# Substitutions in a minibinder against a DUF3467 protein

The target was a DUF3467 domain-containing protein from Microbacteriaceae.

Target sequence: MSDNEDPQIQFQVNLPDELELGVFADFASVWHTPNTFVIDFLAVKAPQHPAIDPATGQLHPEQPVLEARVASRVRIPSEQIFPLIQALQQQGEQWLVESGREEPPADWVTNR

Starting binder: NRELTLLFLQIMDVHHKANEEAQRIKARAERRMARAGGEGRDRIKREAFRQFDRLFGARAEAVAALQRAMEEVRRRQ

Computed backbone of the complex, before any changes:
């Protein structure tokens, strides 16, 4: 215990002015290569409303297309994915405590 | 299923409109922050964060209401 000679390192974070307000996204898609995880933060585009035939009230037969854009793509080393999972879990738990909940709102979980 | 499809598209429209409004709030805050000094800049930033929080809280309520409507449709079918 007293023989531990860990280095003393100060960790400093600089937030550039152009990033202070951040980027907006609706959900994330995660994928990986052998040594990298890629997190795509997606923002949905305006949905195409199905054209309704005014004579019949029926939707046109074309399947609606939903588009999303990648608002931000972040690449991290593979060894950082599990620290990230832990950080996300800790923030989710803290949010539950601060909101007076034991579990996420039910409608969040039933999206699946 | 026509009814569920329309409700899902409404949910996506809520997300899209909230993101558009968030971008407008961000752009205005950035212009104001560029002209402000120290304490004024921080005040503008805190105001923007409060606006984002209110906007996304309202979005969450709107989405939840539409998801409950979708659940009701599923029960009828």
């Amino acid at each position: 215990m007293s023989d531990n000679e860990d280095p003393q390192i100060q960790f400093q974070v600089n937030l550039p002015d152009e990033l202070e307000l951040g980027v907006f996204a609706d959900f994330a898609s995660v994928w990986h290569t052998p040594n990298t995880f890629v997190i795509d933060f997606l923002a949905v585009k305006a949905p195409q409303h199905p054209a309704i035939d005014p004579a019949t009230g029926q939707l046109h037969p074309e399947q609606p297309v939903l588009e999303a854009r990648v608002a931000s793509r972040v690449r991290i080393p593979s060894e950082q994915i599990f620290p990230l999972i832990q950080a996300l879990q800790q923030q989710g738990e803290q949010w539950l405590v601060e909101s007076g909940r034991e579990e996420p709102p039910a409608d969040w979980v039933t999206n699946r | 299923n026509r009814e569920l499809t329309l409700l899902f598209l409404q949910i996506m429209d809520v997300h899209h409109k909230a993101n558009e409004e968030a971008q407008r709030i961000k752009a205005r805050a950035e212009r104001r922050m560029a002209r402000a000094g120290g304490e004024g800049r921080d005040r503008i930033k805190r105001e923007a964060f409060r606006q984002f929080d209110r906007l996304f809280g309202a979005r969450a309520e709107a989405v939840a209401a539409l998801q409950r409507a979708m659940e009701e449709v599923r029960r009828r079918q």

All structures here were modelled, and every effect on binding is a prediction drawn from them rather than a measurement.

## His16Ile

The His16Ile mutant was predicted to perform on a par with its parent, the starting design. In the binder's first helix, His16 had rested against target Lys45 and Ala46 and hydrogen-bonded to the Ala46 backbone. Isoleucine cannot form that side-chain bond, so the tie suggested it was dispensable, although the mutant could not be placed reliably. The parent was kept.

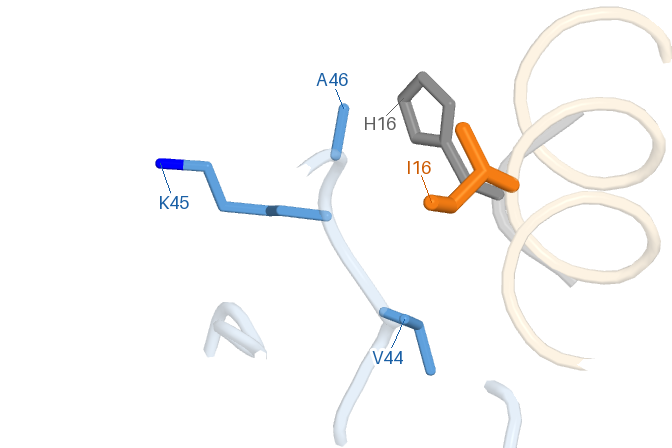
His16Ile near target Val44, Lys45 and Ala46, with the old side chain gray, the new one orange and target residues blue. Each close-up shows one of several predicted models, with close polar atoms joined by dashes; the description keeps to bonds found in a majority of the models.

## Asp13Glu, Asn19His, Gln23Lys and Ala60Tyr

This mutant was expected to bind about as well as the parent, which stayed. In the first helix, Asp13 had lain against target Pro47, Asn19 had grazed target Phe24, Asp26 and Ala43, and Gln23 had brushed target Phe24 and Arg69. Ala60, in the second helix, had no lasting contact. The mutant's binding geometry was uncertain, leaving the individual effects unresolved.

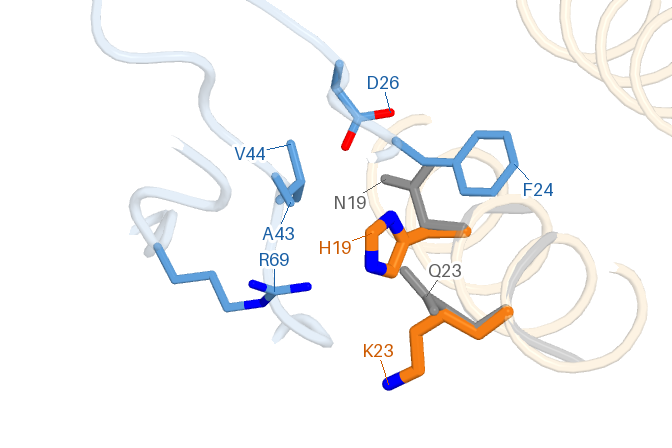
Asn19His and Gln23Lys near target Phe24, Asp26, Ala43 and Arg69.

## Arg2Met

With Arg2Met, the predicted interaction was essentially unaffected. Arg2, in the binder's N-terminal loop, had only skimmed target Leu59, whereas methionine settled against it. A nonpolar chain suits a leucine neighbour, but this peripheral contact apparently added little, and the substitution was not retained.

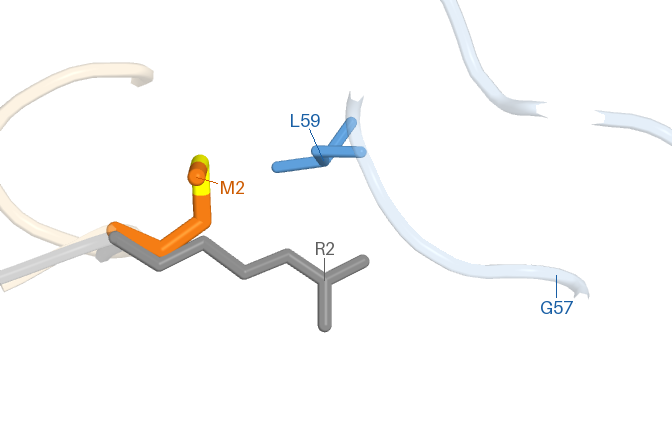
Arg2Met beside target Gly57 and Leu59.

## Asn19Pro

The Asn19Pro mutant's computed affinity was lower than the parent's. Asn19 had made only glancing contact with the target, and the mutant gave no dependable arrangement. Proline lacks the backbone amide hydrogen that a helix needs, so distortion of the first helix was a plausible cause. Asparagine remained.

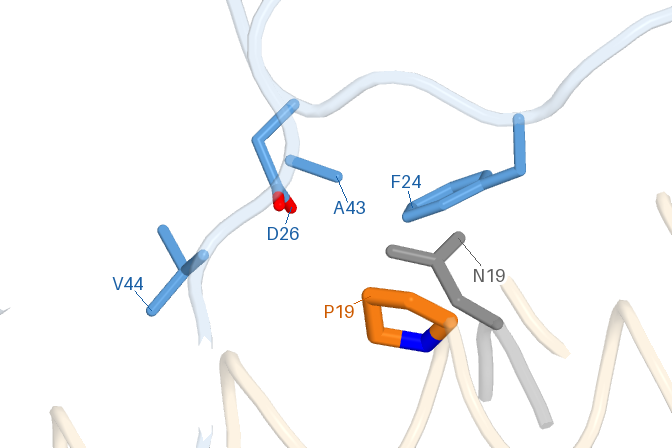
Asn19Pro near target Phe24, Asp26, Ala43 and Val44.

## Phe8Trp, Lys26Asp, Glu30Lys and Met33His

Together, these first-helix substitutions disfavored predicted binding and were dropped. Phe8 had leaned on target Leu66, while binder Lys26, Glu30 and Met33 had gathered around target Leu21. The lysine also touched target Phe24 and hydrogen-bonded to the backbone of target Gly22. Aspartate is too short to mimic lysine and cannot donate that bond, but with several changes and an uncertain complex, no single substitution could be blamed.

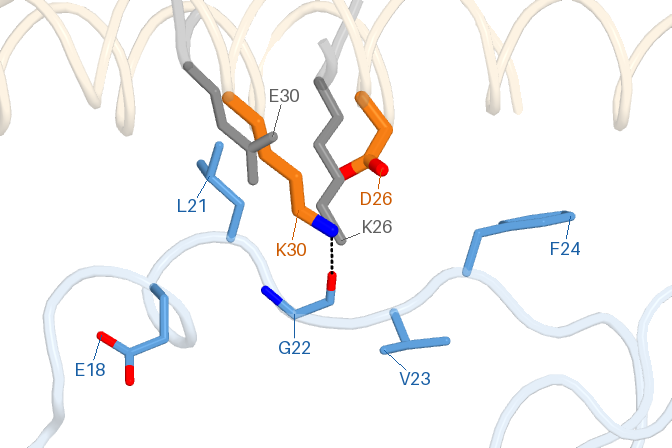
Lys26Asp and Glu30Lys near target Glu18, Leu21, Gly22 and Phe24.

## Lys26Met

Against the target, Lys26Met was predicted to perform worse than the parent. Methionine offers a long nonpolar chain like the one lysine had laid across target Leu21 and Phe24, but it has no amino group for the target's Gly22 backbone. The loss suggested that this polar tip mattered, though the new contacts could not be established. Lysine was kept.

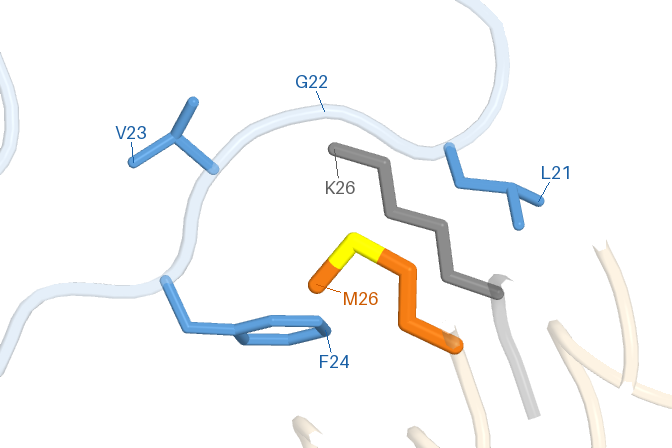
Lys26Met beside target Leu21, Gly22, Val23 and Phe24.

## His16Arg, Asn19Gln, Lys26Leu and Gln67Glu

This mutant was expected to bind less tightly than the parent and was set aside. It replaced the histidine by target Ala46, the lightly engaged Asn19, the lysine by target Gly22, and second-helix Gln67, which had grazed target Asp107. No trustworthy placement emerged. Leucine, like aspartate and methionine before it, could not supply lysine's hydrogen bond, which offered a consistent explanation without excluding the other substitutions.

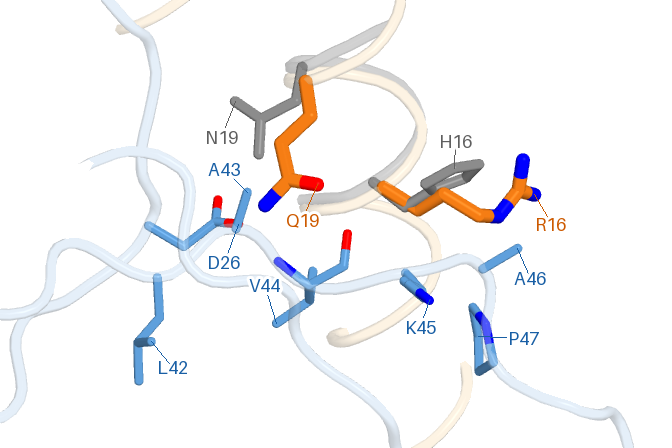
His16Arg and Asn19Gln, with the mutant laid onto the parent's pose, near target Asp26, Ala43, Lys45 and Ala46.

## Leu9Tyr

Leu9Tyr was predicted to favor the interaction, and this mutant became the parent. Leu9, early in the first helix, had packed against target Pro64. Tyrosine kept that contact, reached target Ala51 and hydrogen-bonded to the backbone of target Val65. A flat ring with a polar tip probably suited these loops, which offer both nonpolar surface and backbone partners.

Nearby, binder Leu6 met target Ile52, Phe8 met target Pro64 and His15 met target Val44, while Asp13 left target Pro47.

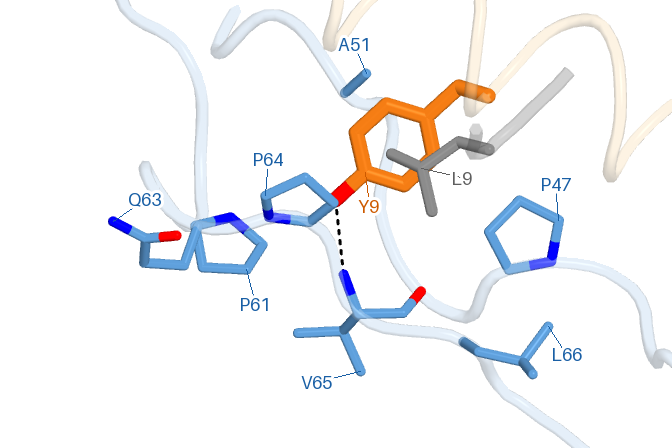
Leu9Tyr among target Pro47, Ala51, Pro64 and Val65.

## Lys45Glu

Modelled affinity was lower with Lys45Glu than in the parent. The binder's Lys45, in the second helix, had formed a salt bridge with target Glu20. Glutamate put a negative charge beside that acid, presumably turning attraction into repulsion. Binder Tyr9 gained contact with target Pro47, but the parent remained ahead.

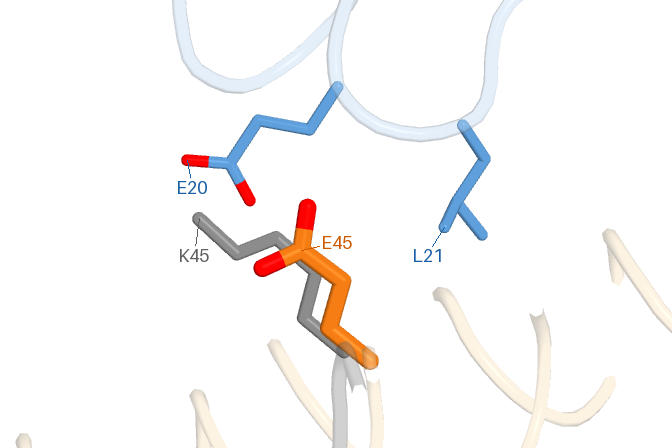
Lys45Glu beside target Glu20 and Leu21.

## Arg59Tyr

Arg59Tyr, in the second helix, disfavored binding in the prediction and was not kept. Arginine had formed a salt bridge with target Asp26, whereas tyrosine found no steady partner, although binder Tyr9 gained contacts with target Pro47 and His49. Either the lost bridge or the bulky ring could have been responsible; this mutant did not distinguish them.

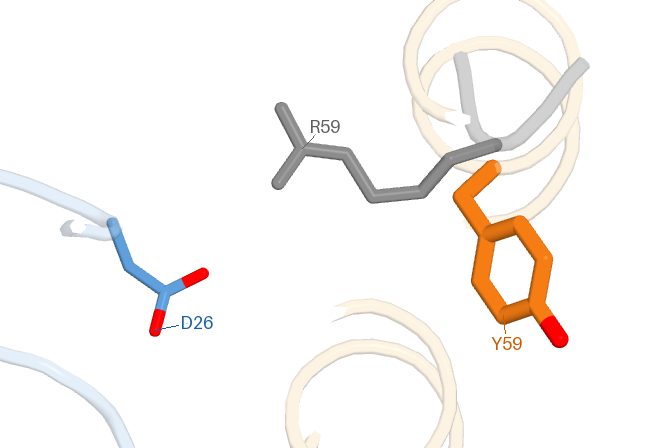
Arg59Tyr near target Asp26.

## Met12Gly and Ala48Asp

This pair was predicted to perform far worse than the parent and was discarded. Met12, in the first helix, had covered target Val44 and Leu66, and Ala48, in the second, had lain just within reach of target Leu21. Glycine removes the side chain and tends to destabilize helices, while aspartate brings charge toward a nonpolar residue. Either could have hurt, and the complex was too uncertain to separate them.

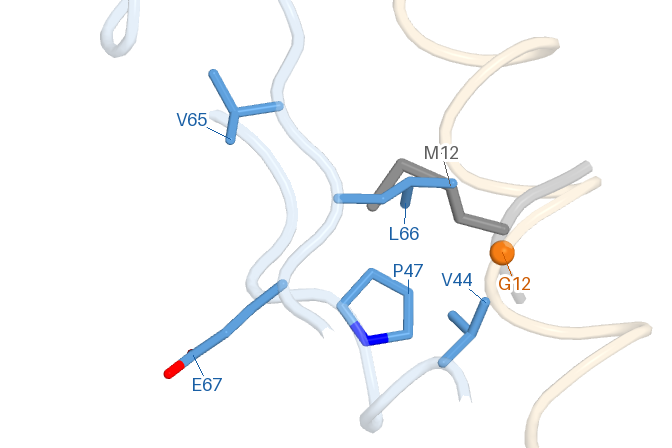
Met12Gly near target Val44, Pro47 and Leu66.

## Met12Ile and Phe52Leu

This mutant was expected to bind as well as the parent, which stayed. Ile12 rested on target Pro47 instead of Val44 and Leu66, and second-helix Leu52 preserved phenylalanine's contact with target Phe24. Binder Tyr9 gained target Pro47 and His49, while Met33 lost target Leu21 and Arg41 lost its salt bridge to target Glu20. Both substitutions preserved nonpolar character, and the gains and losses may have balanced.

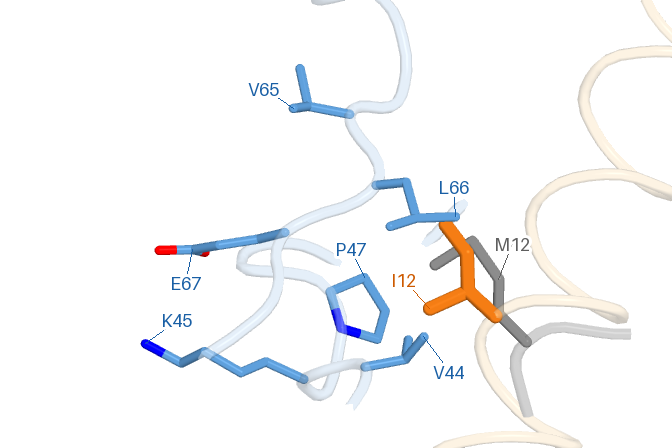
Met12Ile near target Val44, Pro47 and Leu66.

## Ala48Lys

Under Ala48Lys, the predicted interaction was strongly disfavored, so alanine stayed. Its slight contact with target Leu21 did not explain so large a loss, and the mutant could not be positioned with confidence. Since the aspartate-containing mutant had also fared much worse, this site may have had no room for a larger, charged side chain of either sign.

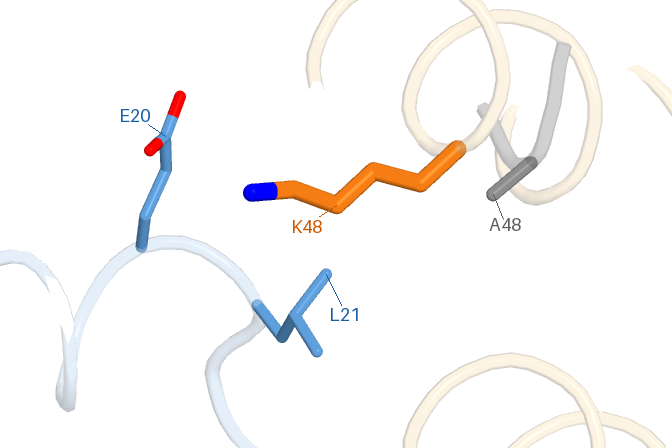
Ala48Lys near target Glu20 and Leu21.

## Met12Phe

The Met12Phe mutant's computed affinity was about the same as the parent's. Phenylalanine covered target Val44 and Leu66 as methionine had, while binder Thr5 and Phe8 lost contact with target Pro64. The position seemed to accept varied nonpolar shapes without rewarding extra bulk. The parent was unchanged.

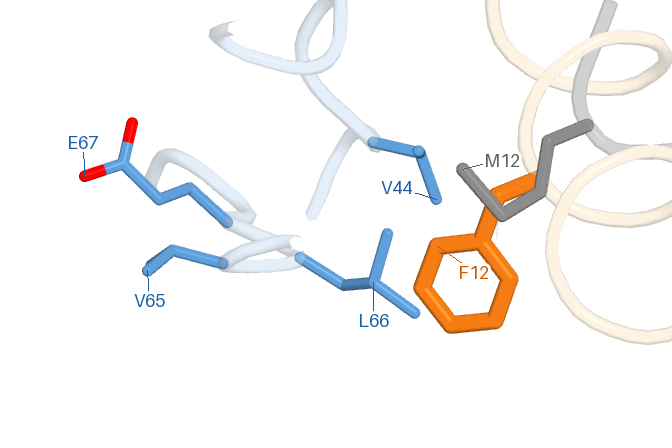
Met12Phe beside target Val44 and Leu66.

## His15Phe

His15Phe, in the first helix, favored predicted binding and was carried forward. Histidine had hydrogen-bonded to target Asp26 and packed against it and target Val44. Phenylalanine gave up the bond, kept the packing and added target Phe27. On these strands, a nonpolar ring was apparently worth more than the polar interaction.

Binder Tyr9 and Met12 also gained target Pro47, and Tyr9 hydrogen-bonded to target His49, while Leu6 left target Ile52.

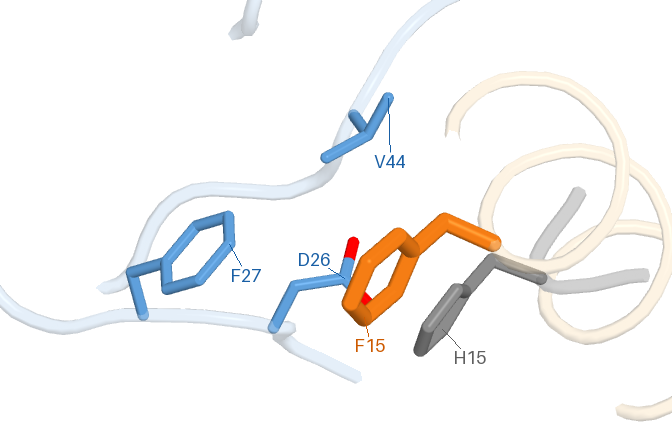
His15Phe against target Asp26, Phe27 and Val44.

## Met12Ile, Ala22Tyr, Arg41Tyr and Glu71Asp

This mutant was predicted to outperform the parent and replaced it. Ala22, in the first helix, had touched only target Phe24; tyrosine also covered target Val23 and hydrogen-bonded to the backbone of target Leu21. In the second helix, Tyr41 exchanged arginine's salt bridges with target Asp17 and Glu20 for a hydrogen bond to Asp17. Ile12 kept target Pro47 but lost Leu66, and position 71 remained without a steady contact.

Around target Phe24, binder Ala18 and Asn19 gained contact as Lys26 and Phe52 lost it. Asn19 also lost a hydrogen bond to target Asp26. The broader reach of Tyr22 was a plausible contributor, but no mutant isolated it.

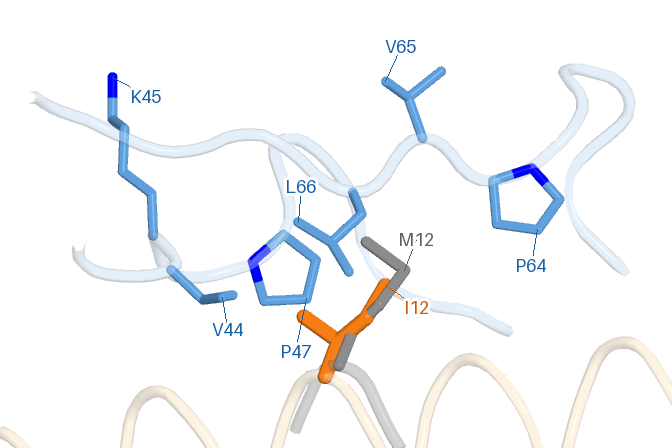
Met12Ile near target Val44, Pro47, Pro64 and Leu66.

## Arg2Asn and Arg59Glu

This mutant was expected to bind more tightly than the parent, and both substitutions were kept. Arg2 had by then packed against target Leu59, which asparagine merely brushed. Binder Glu59 replaced the salt bridge to target Asp26 with a nearby like charge. These contacts did not explain the gain, and neither substitution was tested alone. The bridge was evidently not essential here, so its loss may not have been the whole reason for the Arg59Tyr result.

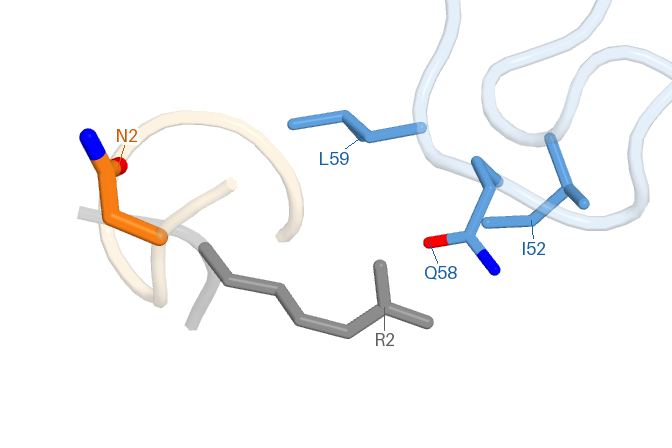
Arg2Asn near target Ile52, Gln58 and Leu59.

## The final design

That mutant was the best overall, with a confidently modelled interface and far better predicted binding than the starting design. It carried Arg2Asn, Leu9Tyr, Met12Ile, His15Phe, Ala22Tyr, Arg41Tyr, Arg59Glu and Glu71Asp.

Final binder: NNELTLLFYQIIDVFHKANEEYQRIKARAERRMARAGGEGYDRIKREAFRQFDRLFGAEAEAVAALQRAMDEVRRRQ

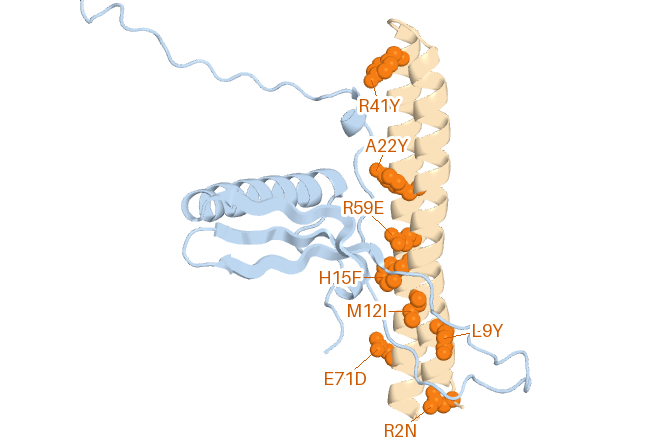
The final complex, with the target pale blue, the binder pale orange and side chains that differ from the start as orange spheres.

## What the predictions favored

The clearest support was for aromatic residues on the binder's first helix: tyrosine at 9, among target Pro47, His49, Ala51 and Pro64, and phenylalanine at 15, against target Asp26, Phe27 and Val44. Between them, position 12 accepted methionine, isoleucine or phenylalanine.

Target Leu21 and Phe24 formed another largely nonpolar anchor, covered by binder Tyr22, Met33, Phe49, Phe52 and Phe56, although Tyr22 was supported only in combination. The predictions favored lysine at binder position 26, bonding to the target's Gly22 backbone, and at 45, pairing with target Glu20. Binder Arg68 also bridged to target Asp107 in the final model, but was never varied.

The predictions argued against proline at binder position 19, glutamate at 45, tyrosine at 59 and anything large or charged in place of Ala48. Glycine at 12 was suspect, though never tested alone.